User: The target is ADP-ribosylation factor-like protein 1, a small GTPase from Caenorhabditis elegans.

Its sequence: GGVMSYFRGLFGAREMRILILGLDGAGKTTILYRLQVGEVVTTIPTIGFNVEQVEYKNLKFQVWDLGGQTSIRPYWRCYYANTDAIIYVVDSADRDRVGISRQELATMLQEDELQGAVLAVLANKQDIAGCLTETEVYKALGLDALRNRTIQIFKTSASKGEGLDPAMDWLANQLQQKK

The starting design, a 94-residue minibinder with three helices: DEYVKQSIKNLKDDIKFLKDLIKIFKDLLKEVKDDEDGDEDDIEFVKDYIAYFKFLLKLAKKLLKKYKKGGGEEARIFYVGTRFRVLLARKAMQ

This is the structural model for those sequences.
């Protein structure tokens, strides 16, 4: 009871863990850079991949590239536990790899440890002429077939810092509802 | 443009909110320090969050200044990160 128990429940009891994932070149590092406020970006070397991380107070972002050899994929599971949200970043200008991005997303969402995570999809690089529209990315990723998961897609240009505000506002609201 | 105008409005709102939040936590600190049953972990918790909110306030003030000057995008690099952390704090207080 008491005032301190109330405030600890609001601000300090539990770390919010957010994964930023997608294929190489999708803009994940730029997004992490836009989300930090001067914290040290730590690189955690692991077998066959590197995790970039920002952590301060009740907030942790972790980033790595999807794809690559199937032999390293079991090691990704070490980072799925207690994930509150996934920011899935798609290069909207990369028509050749959107199908691969769909496959990686679908495989990842089958993981039991990720079933409770809300999903924000960033159709990134919307500043590039001729890119896939938000609707085209939505359909190409098969998001219309996903049920029983909180999902939203957003148009972004991480290089210009555009579109991230509404995505992060939505995410903040969803994370509060889970607590 | 319209994005810049909205960003300036958002930053002004955030600055006001952070000032109010800092006052709330400073009052809480007095209560925790005066409480016979208060412990050092509670005092440190409140002090750390006051420092955190003051840090965000400083960033928001710097960003507001840069948005008003019309600086380049690299001058505004911490905008989204600052906004997100303030939004989390707003949602926590609701």
């Amino acid at each position: 009871g008491g005032v301190m128990s109330y405030f600890r429940g609001l601000f300090g009891a539990r770390e919010m863990r957010i994964l930023i994932l997608g294929l190489d070149g999708a803009g994940k590092t730029t997004i992490l850079y836009r989300l930090q406020v001067g914290e040290v970006v730590t690189t955690i070397p692991t077998i066959g991949f590197n995790v970039e991380q920002v952590e301060y107070k009740n907030l942790k972002f972790q980033v790595w590239d999807l794809g690559g050899q199937t032999s390293i994929r079991p090691y990704w599971r070490c980072y799925y536990a207690n994930t509150d949200a996934i920011i899935y970043v798609v290069d909207s200008a990369d028509r050749d790899r959107v199908g691969i991005s769909r496959q990686e997303l679908a495989t990842m969402l089958q993981e039991d440890e990720l079933q409770g995570a809300v999903l924000a999809v960033l159709a990134n690089k919307q500043d590039i002429a001729g890119c896939l529209t938000e609707t085209e990315v939505y359909k190409a990723l098969g998001l219309d077939a996903l049920r029983n998961r909180t999902i939203q897609i957003f148009k972004t240009s991480a290089s210009k810092g555009e579109g991230l505000d509404p995505a992060m506002d939505w995410l903040a609201n969803q994370l509060q509802q889970k607590k | 443009d319209e994005y810049v105008k909205q960003s300036i409005k958002n930053l002004k709102d955030d600055i006001k909110f952070l000032k109010d939040l800092i006052k709330i936590f400073k009052d809480l600190l007095k209560e925790v320090k005066d409480d016979e049953d208060g412990d050092e972990d509670d005092i440190e918790f409140v002090k750390d969050y006051i420092a955190y909110f003051k840090f965000l306030l400083k960033l928001a003030k710097k960003l507001l200044k840069k948005y008003k000057k019309g600086g380049g995008e690299e001058a505004r690099i911490f905008y989204v990160g600052t906004r997100f952390r303030v939004l989390l704090a707003r949602k926590a207080m609701q």

What is the site like?

Model: It spans a greasy N-terminal helix (target M4, F7, F11) and a hydrophobic pocket (target I18, L59, F61, M168) with charged residues nearby. The structures are computed, and every effect on binding is a judgment from those models, with nothing measured.

User: How does a trial of the binder swaps S7A and I77K go?

Model: No real change is expected, so the start remains the running best. Position 7 has no stable target contact either way, while 77 trades packing on target Y33 for a brush with R34.

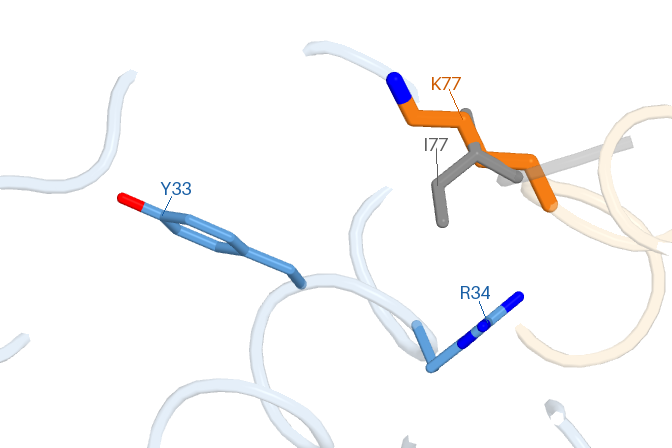
I77K by target Y33 and R34, with the old side chain gray, the new orange and target residues blue. Here and below, any dashes link polar atoms that lie close in one sampled model; the text counts only contacts that most of the models share.

User: What about T82Y with K91T?

Model: They are expected to hurt, though with some doubt. In helix 3, position 82 still grazes target V37 and 91 still meets target Q176. The cost may lie elsewhere, as binder F78 leaves target Q36 and V37.

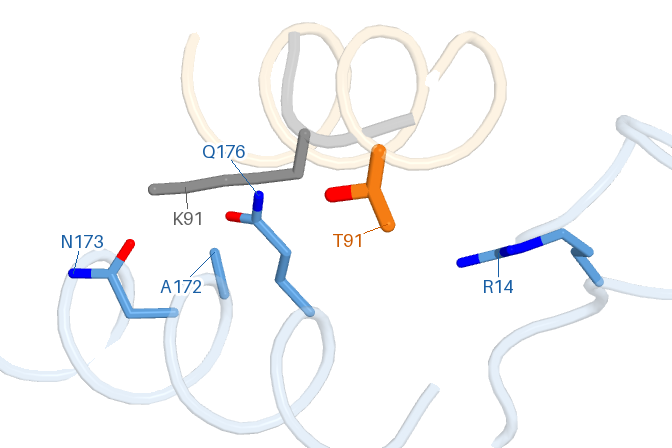
K91T beside target A172, N173 and Q176.

User: And F55W with F84I?

Model: This pair is expected to hurt badly. W55 keeps its contact with target V37. F84 fills the target pocket of I18, L59, F61, M168, L171 and A172, whereas the smaller isoleucine reaches only L59 and A172. An underfilled pocket is the likely cause.

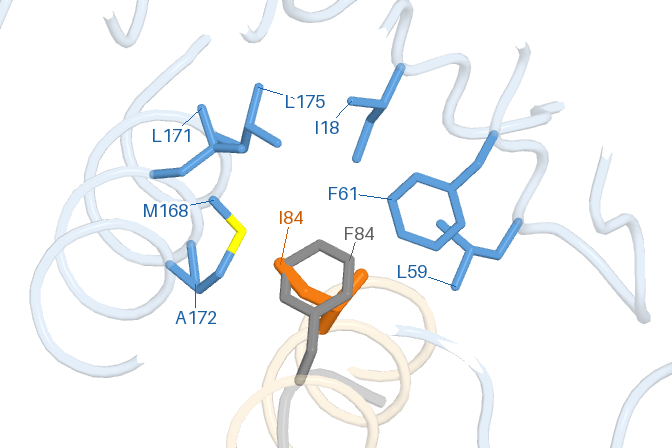
F84I among target I18, L59, F61 and M168.

User: Y49R and A89D?

Model: They are expected to hurt greatly. Y49, in helix 2, lies against target F11 and hydrogen-bonds to its backbone, while A89 grazes that residue. Afterward the binder cannot be placed reliably, leaving the cause unclear.

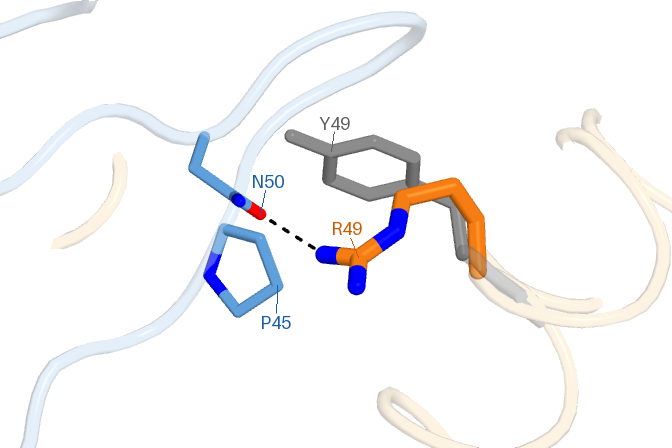
Y49R near target P45 and N50, with the old binder overlaid on the new pose.

User: What do V46Y, Y52I and F84Y do?

Model: Together they are expected to hurt severely. The originals touch target M4, the Y56 and K57 pair, and the pocket, respectively; the variant has no dependable pose. A hydroxyl may suit that greasy pocket poorly, but three swaps cloud the matter.

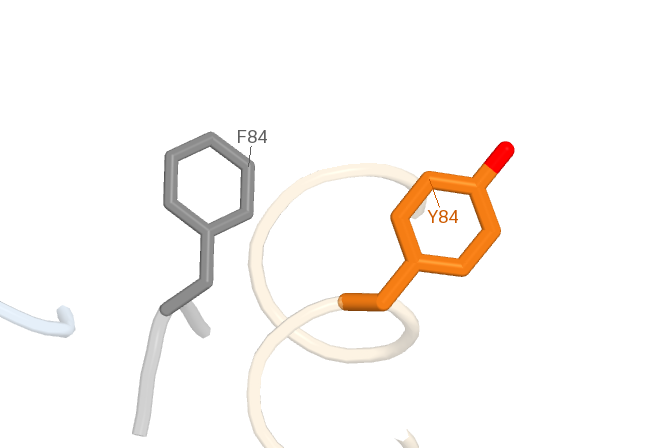
F84Y, with the old binder overlaid on the new pose and no target residue near enough to draw.

User: I24T with R85N?

Model: Predicted binding stays about level. T24 still touches target F7. Position 85 gives up a salt bridge to target E39 and a hydrogen bond to target L35's backbone, but bonds to target Y56 instead, perhaps compensating. Neither swap is kept.

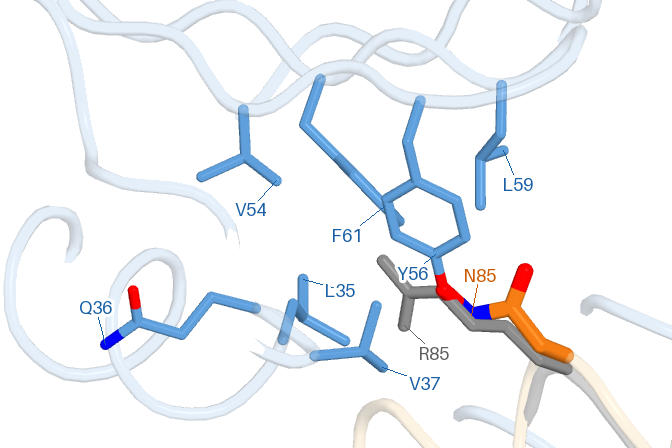
R85N near target L35, V37 and Y56.

User: And D42Y with R85I?

Model: These are expected to hurt. Y42 still packs against target M4 and R8, and I85 meets target Y56, but the salt bridges to target R8 and E39 both vanish. Packing alone may not replace them.

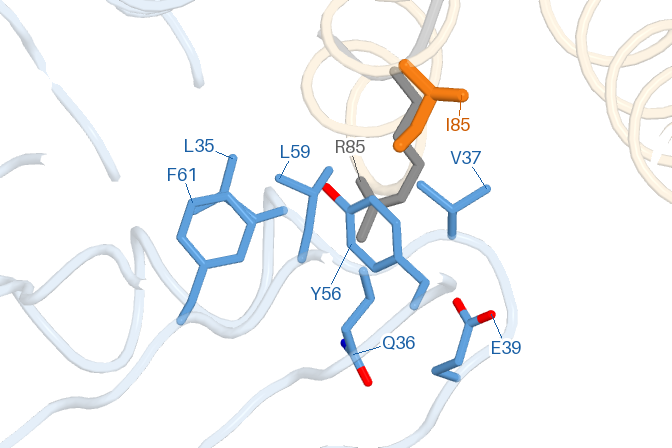
R85I near target L35, E39 and Y56.

User: How about V80I and T82Y?

Model: The pair is tentatively expected to hurt. Position 80 keeps target L164 but loses M168, and 82 still skims target V37. Both trials with T82Y lean unfavorable, though neither isolates it.

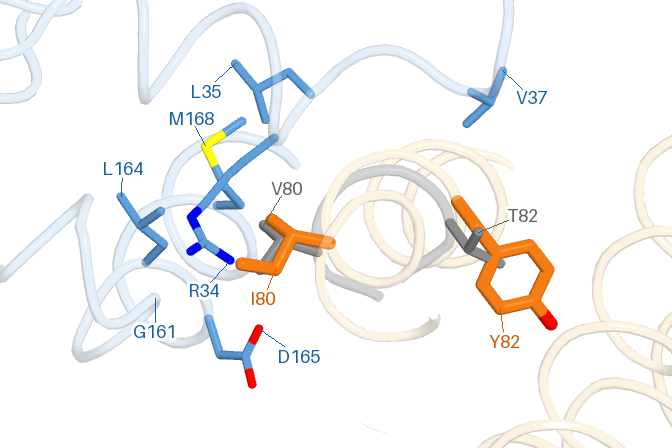
V80I and T82Y by target V37, L164 and M168.

User: F45N plus A92V?

Model: They are expected to hurt. The broad F45 ring covers target M4, R8, F11 and G12; small, polar asparagine retains only F11. Position 92 shifts from target F11 to L10, A13 and N58. The fit around the N-terminal helix appears disturbed.

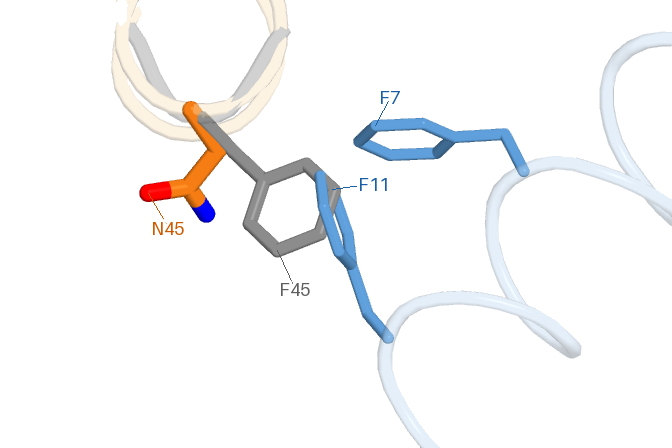
F45N by target F7 and F11, with the old binder overlaid on the new pose.

User: What happens with F84T and R85F?

Model: This trial is expected to hurt a great deal, and no trustworthy pose emerges. Removing both the pocket-filling ring and the charge that pairs with target E39 plausibly unseats helix 3.

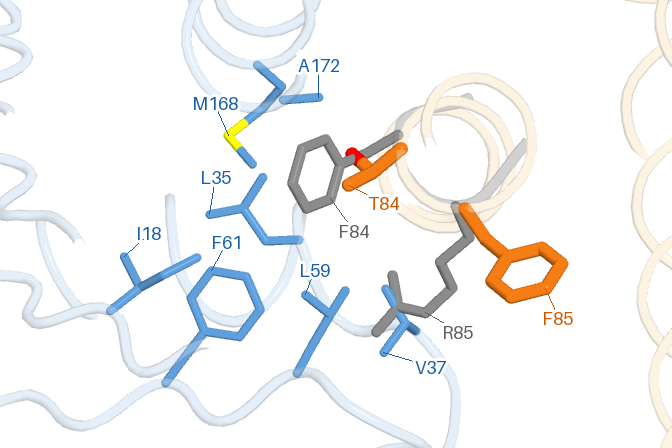
F84T and R85F among target L35, L59, F61 and M168.

User: L28N, Y49P and F84V?

Model: The trio is expected to hurt heavily. L28 originally rests on target M4 and F7, Y49 on target F11, and F84 in the pocket; the new placement is uncertain. Hydrophobic bulk is lost at both patches, and proline may disrupt helix 2.

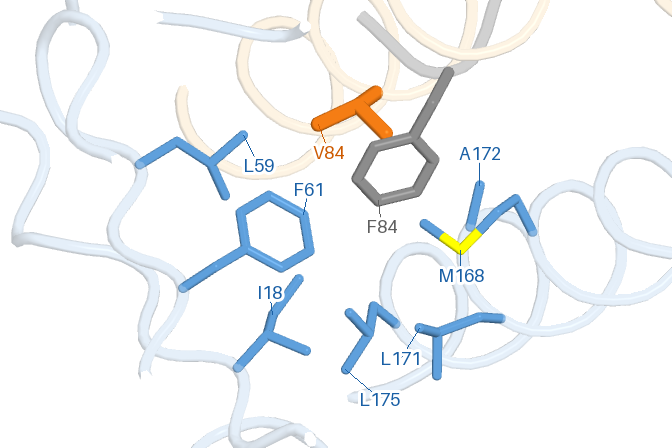
F84V among target I18, F61, M168 and L171.

User: And I77W with V80K?

Model: These swaps are expected to hurt. W77 touches target R34 as well as Y33. K80 gains a salt bridge to target D165 but loses target M168, suggesting that charge substitutes poorly for hydrophobic packing here.

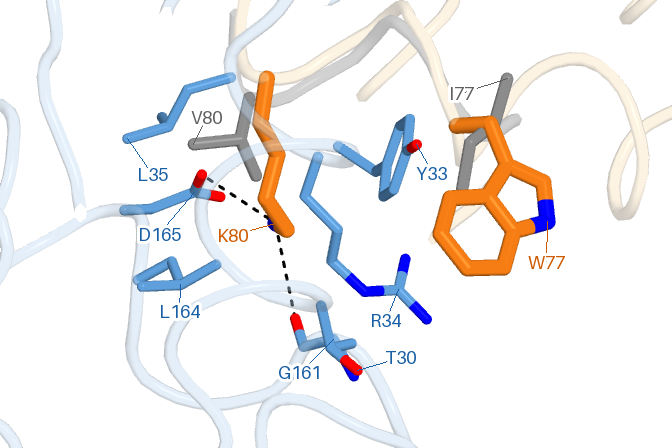
V80K and I77W by target Y33, R34, L164 and D165.

User: D42V with Y52I?

Model: They are expected to hurt, but the call is uncertain. I52 retains target Y56 and K57. V42 cannot form the salt bridge to target R8, although binder D39 picks one up, so the contacts give no clean explanation.

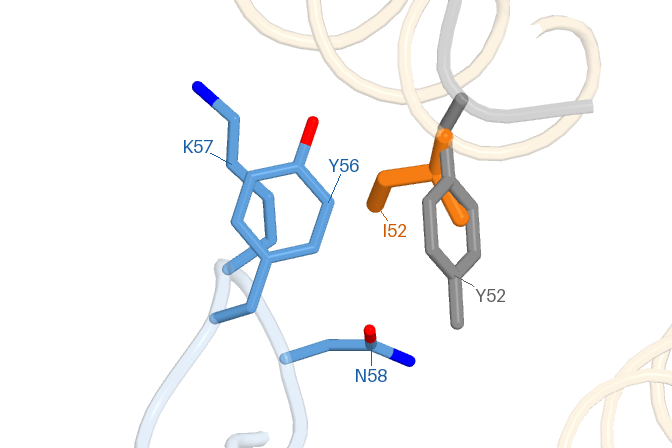
Y52I beside target Y56, K57 and N58.

User: What of L59V and M93L in the binder?

Model: Little difference is expected, and the start is still the running best. The shorter V59 lets go of target V37, while L93 keeps target F11 but loses F7. Those lost contacts seem dispensable.

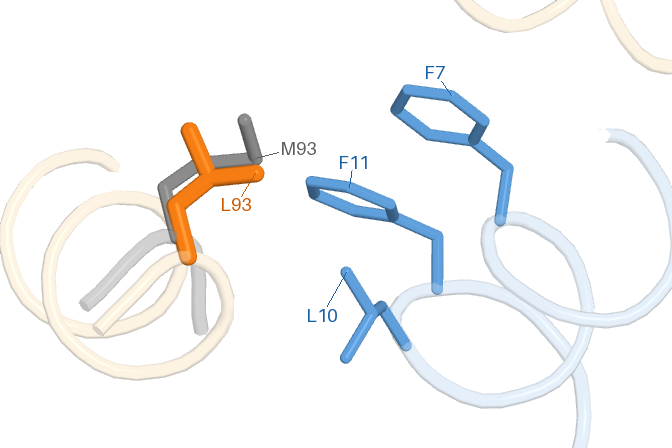
M93L by target F7, L10 and F11.

User: V4D with V80I?

Model: This pair is expected to help, and becomes the running best. Binder position 4 makes no lasting target contact either way. I80 holds target L164 and M168 and adds R34 and D165. Its extra carbon may improve the fit, but it packs differently alongside T82Y, so it cannot take sole credit.

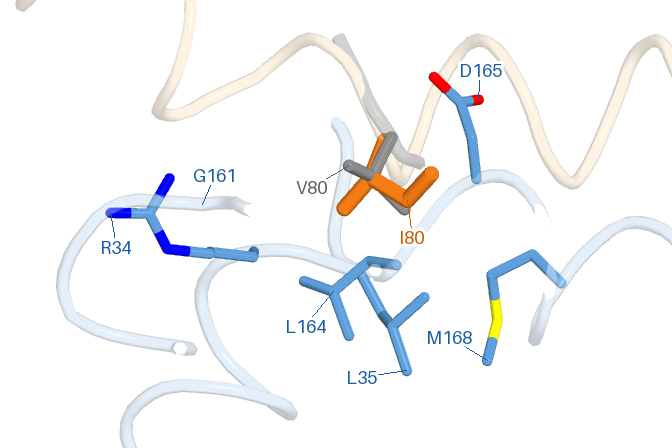
V80I among target R34, L164, D165 and M168.

User: On that design, what about K69N, G71Q and I77K?

Model: They are expected to help slightly, and all are carried forward. Position 69 in helix 2 and 71 in the following loop have no steady target partner, and 77 skims target Y33 and R34 before and after. The contacts don't explain the gain.

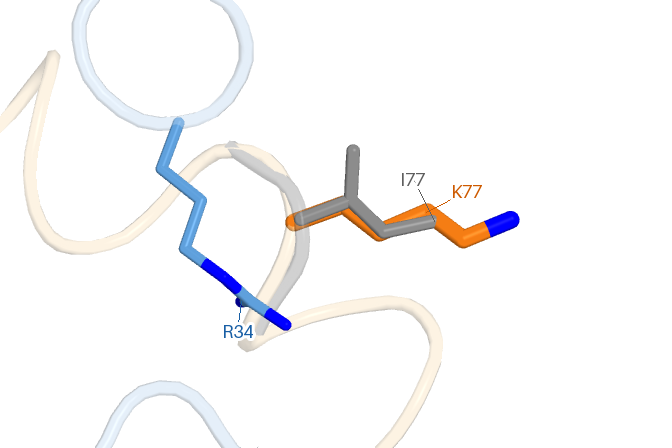
I77K next to target R34.

User: D42W and K91L?

Model: These are expected to hurt sharply. In the running best, D42 pairs with target R8 and K91 with target D169. W42 keeps only target M4, and L91 moves to target K179. Losing both salt bridges is a plausible cause.

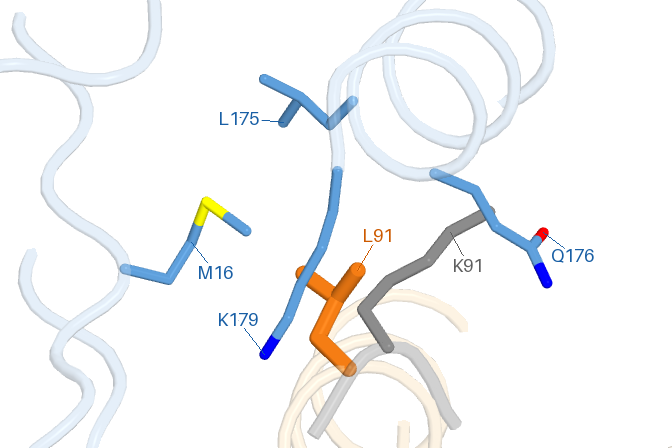
K91L near target Q176 and K179, with the old binder overlaid on the new pose.

User: L28K, Y49R and F84A?

Model: The combination is expected to hurt severely, leaving no credible pose. Alanine is too small to fill the pocket as F84 does, and charges replace side chains lying on target M4, F7 and F11. Their separate effects are unknown.

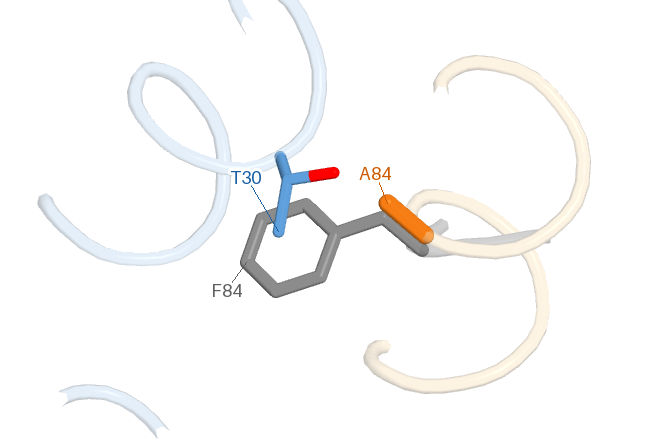
F84A near target T30, with the old binder overlaid on the new pose.

User: F17L with Y49K?

Model: They are expected to help, giving a new running best. Position 17 stays off the interface. K49 preserves tyrosine's packing and backbone hydrogen bond with target F11, as a long chain with a polar tip can. Elsewhere, binder N10 gains a hydrogen bond to target D165 and binder L87 meets target M168. These may contribute, but neither swap is isolated.

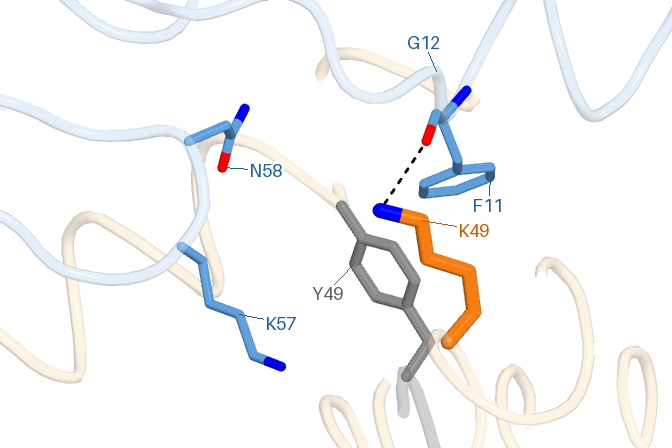
Y49K by target F11, G12 and K57.

User: Which design is best overall?

Model: The one carrying V4D, F17L, Y49K, K69N, G71Q, I77K and V80I. It is predicted to bind far better than the start, with a confidently modelled interface.

Its sequence: DEYDKQSIKNLKDDIKLLKDLIKIFKDLLKEVKDDEDGDEDDIEFVKDKIAYFKFLLKLAKKLLKKYKNGQGEEARKFYIGTRFRVLLARKAMQ

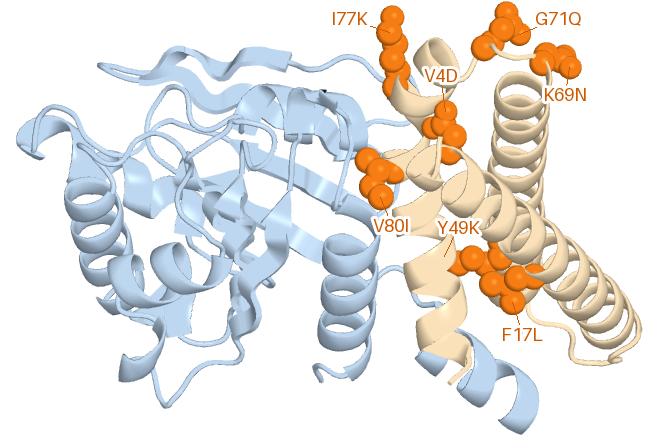
The final complex, target pale blue and binder pale orange, with side chains that differ from the start as orange spheres.

User: So what does this target want from a binder?

Model: The predictions favor covering both hydrophobic patches. On helix 3, that means phenylalanine at 84 for the pocket and an aliphatic residue such as isoleucine at 80. Binder F25, L28 and F45 supply greasy surface for the target's N-terminal helix, while lysine or tyrosine at 49 bonds to the backbone of target F11. Around these patches, the favored design pairs binder D42, R85 and K91 with target R8, E39 and D169, although asparagine at 85 appears tolerated.

The predictions disfavor replacing F84, putting a small polar residue at 45 or lysine at 80, and trading the salt bridges for hydrophobic side chains. Each of these lessons is inferred from swaps made in combination.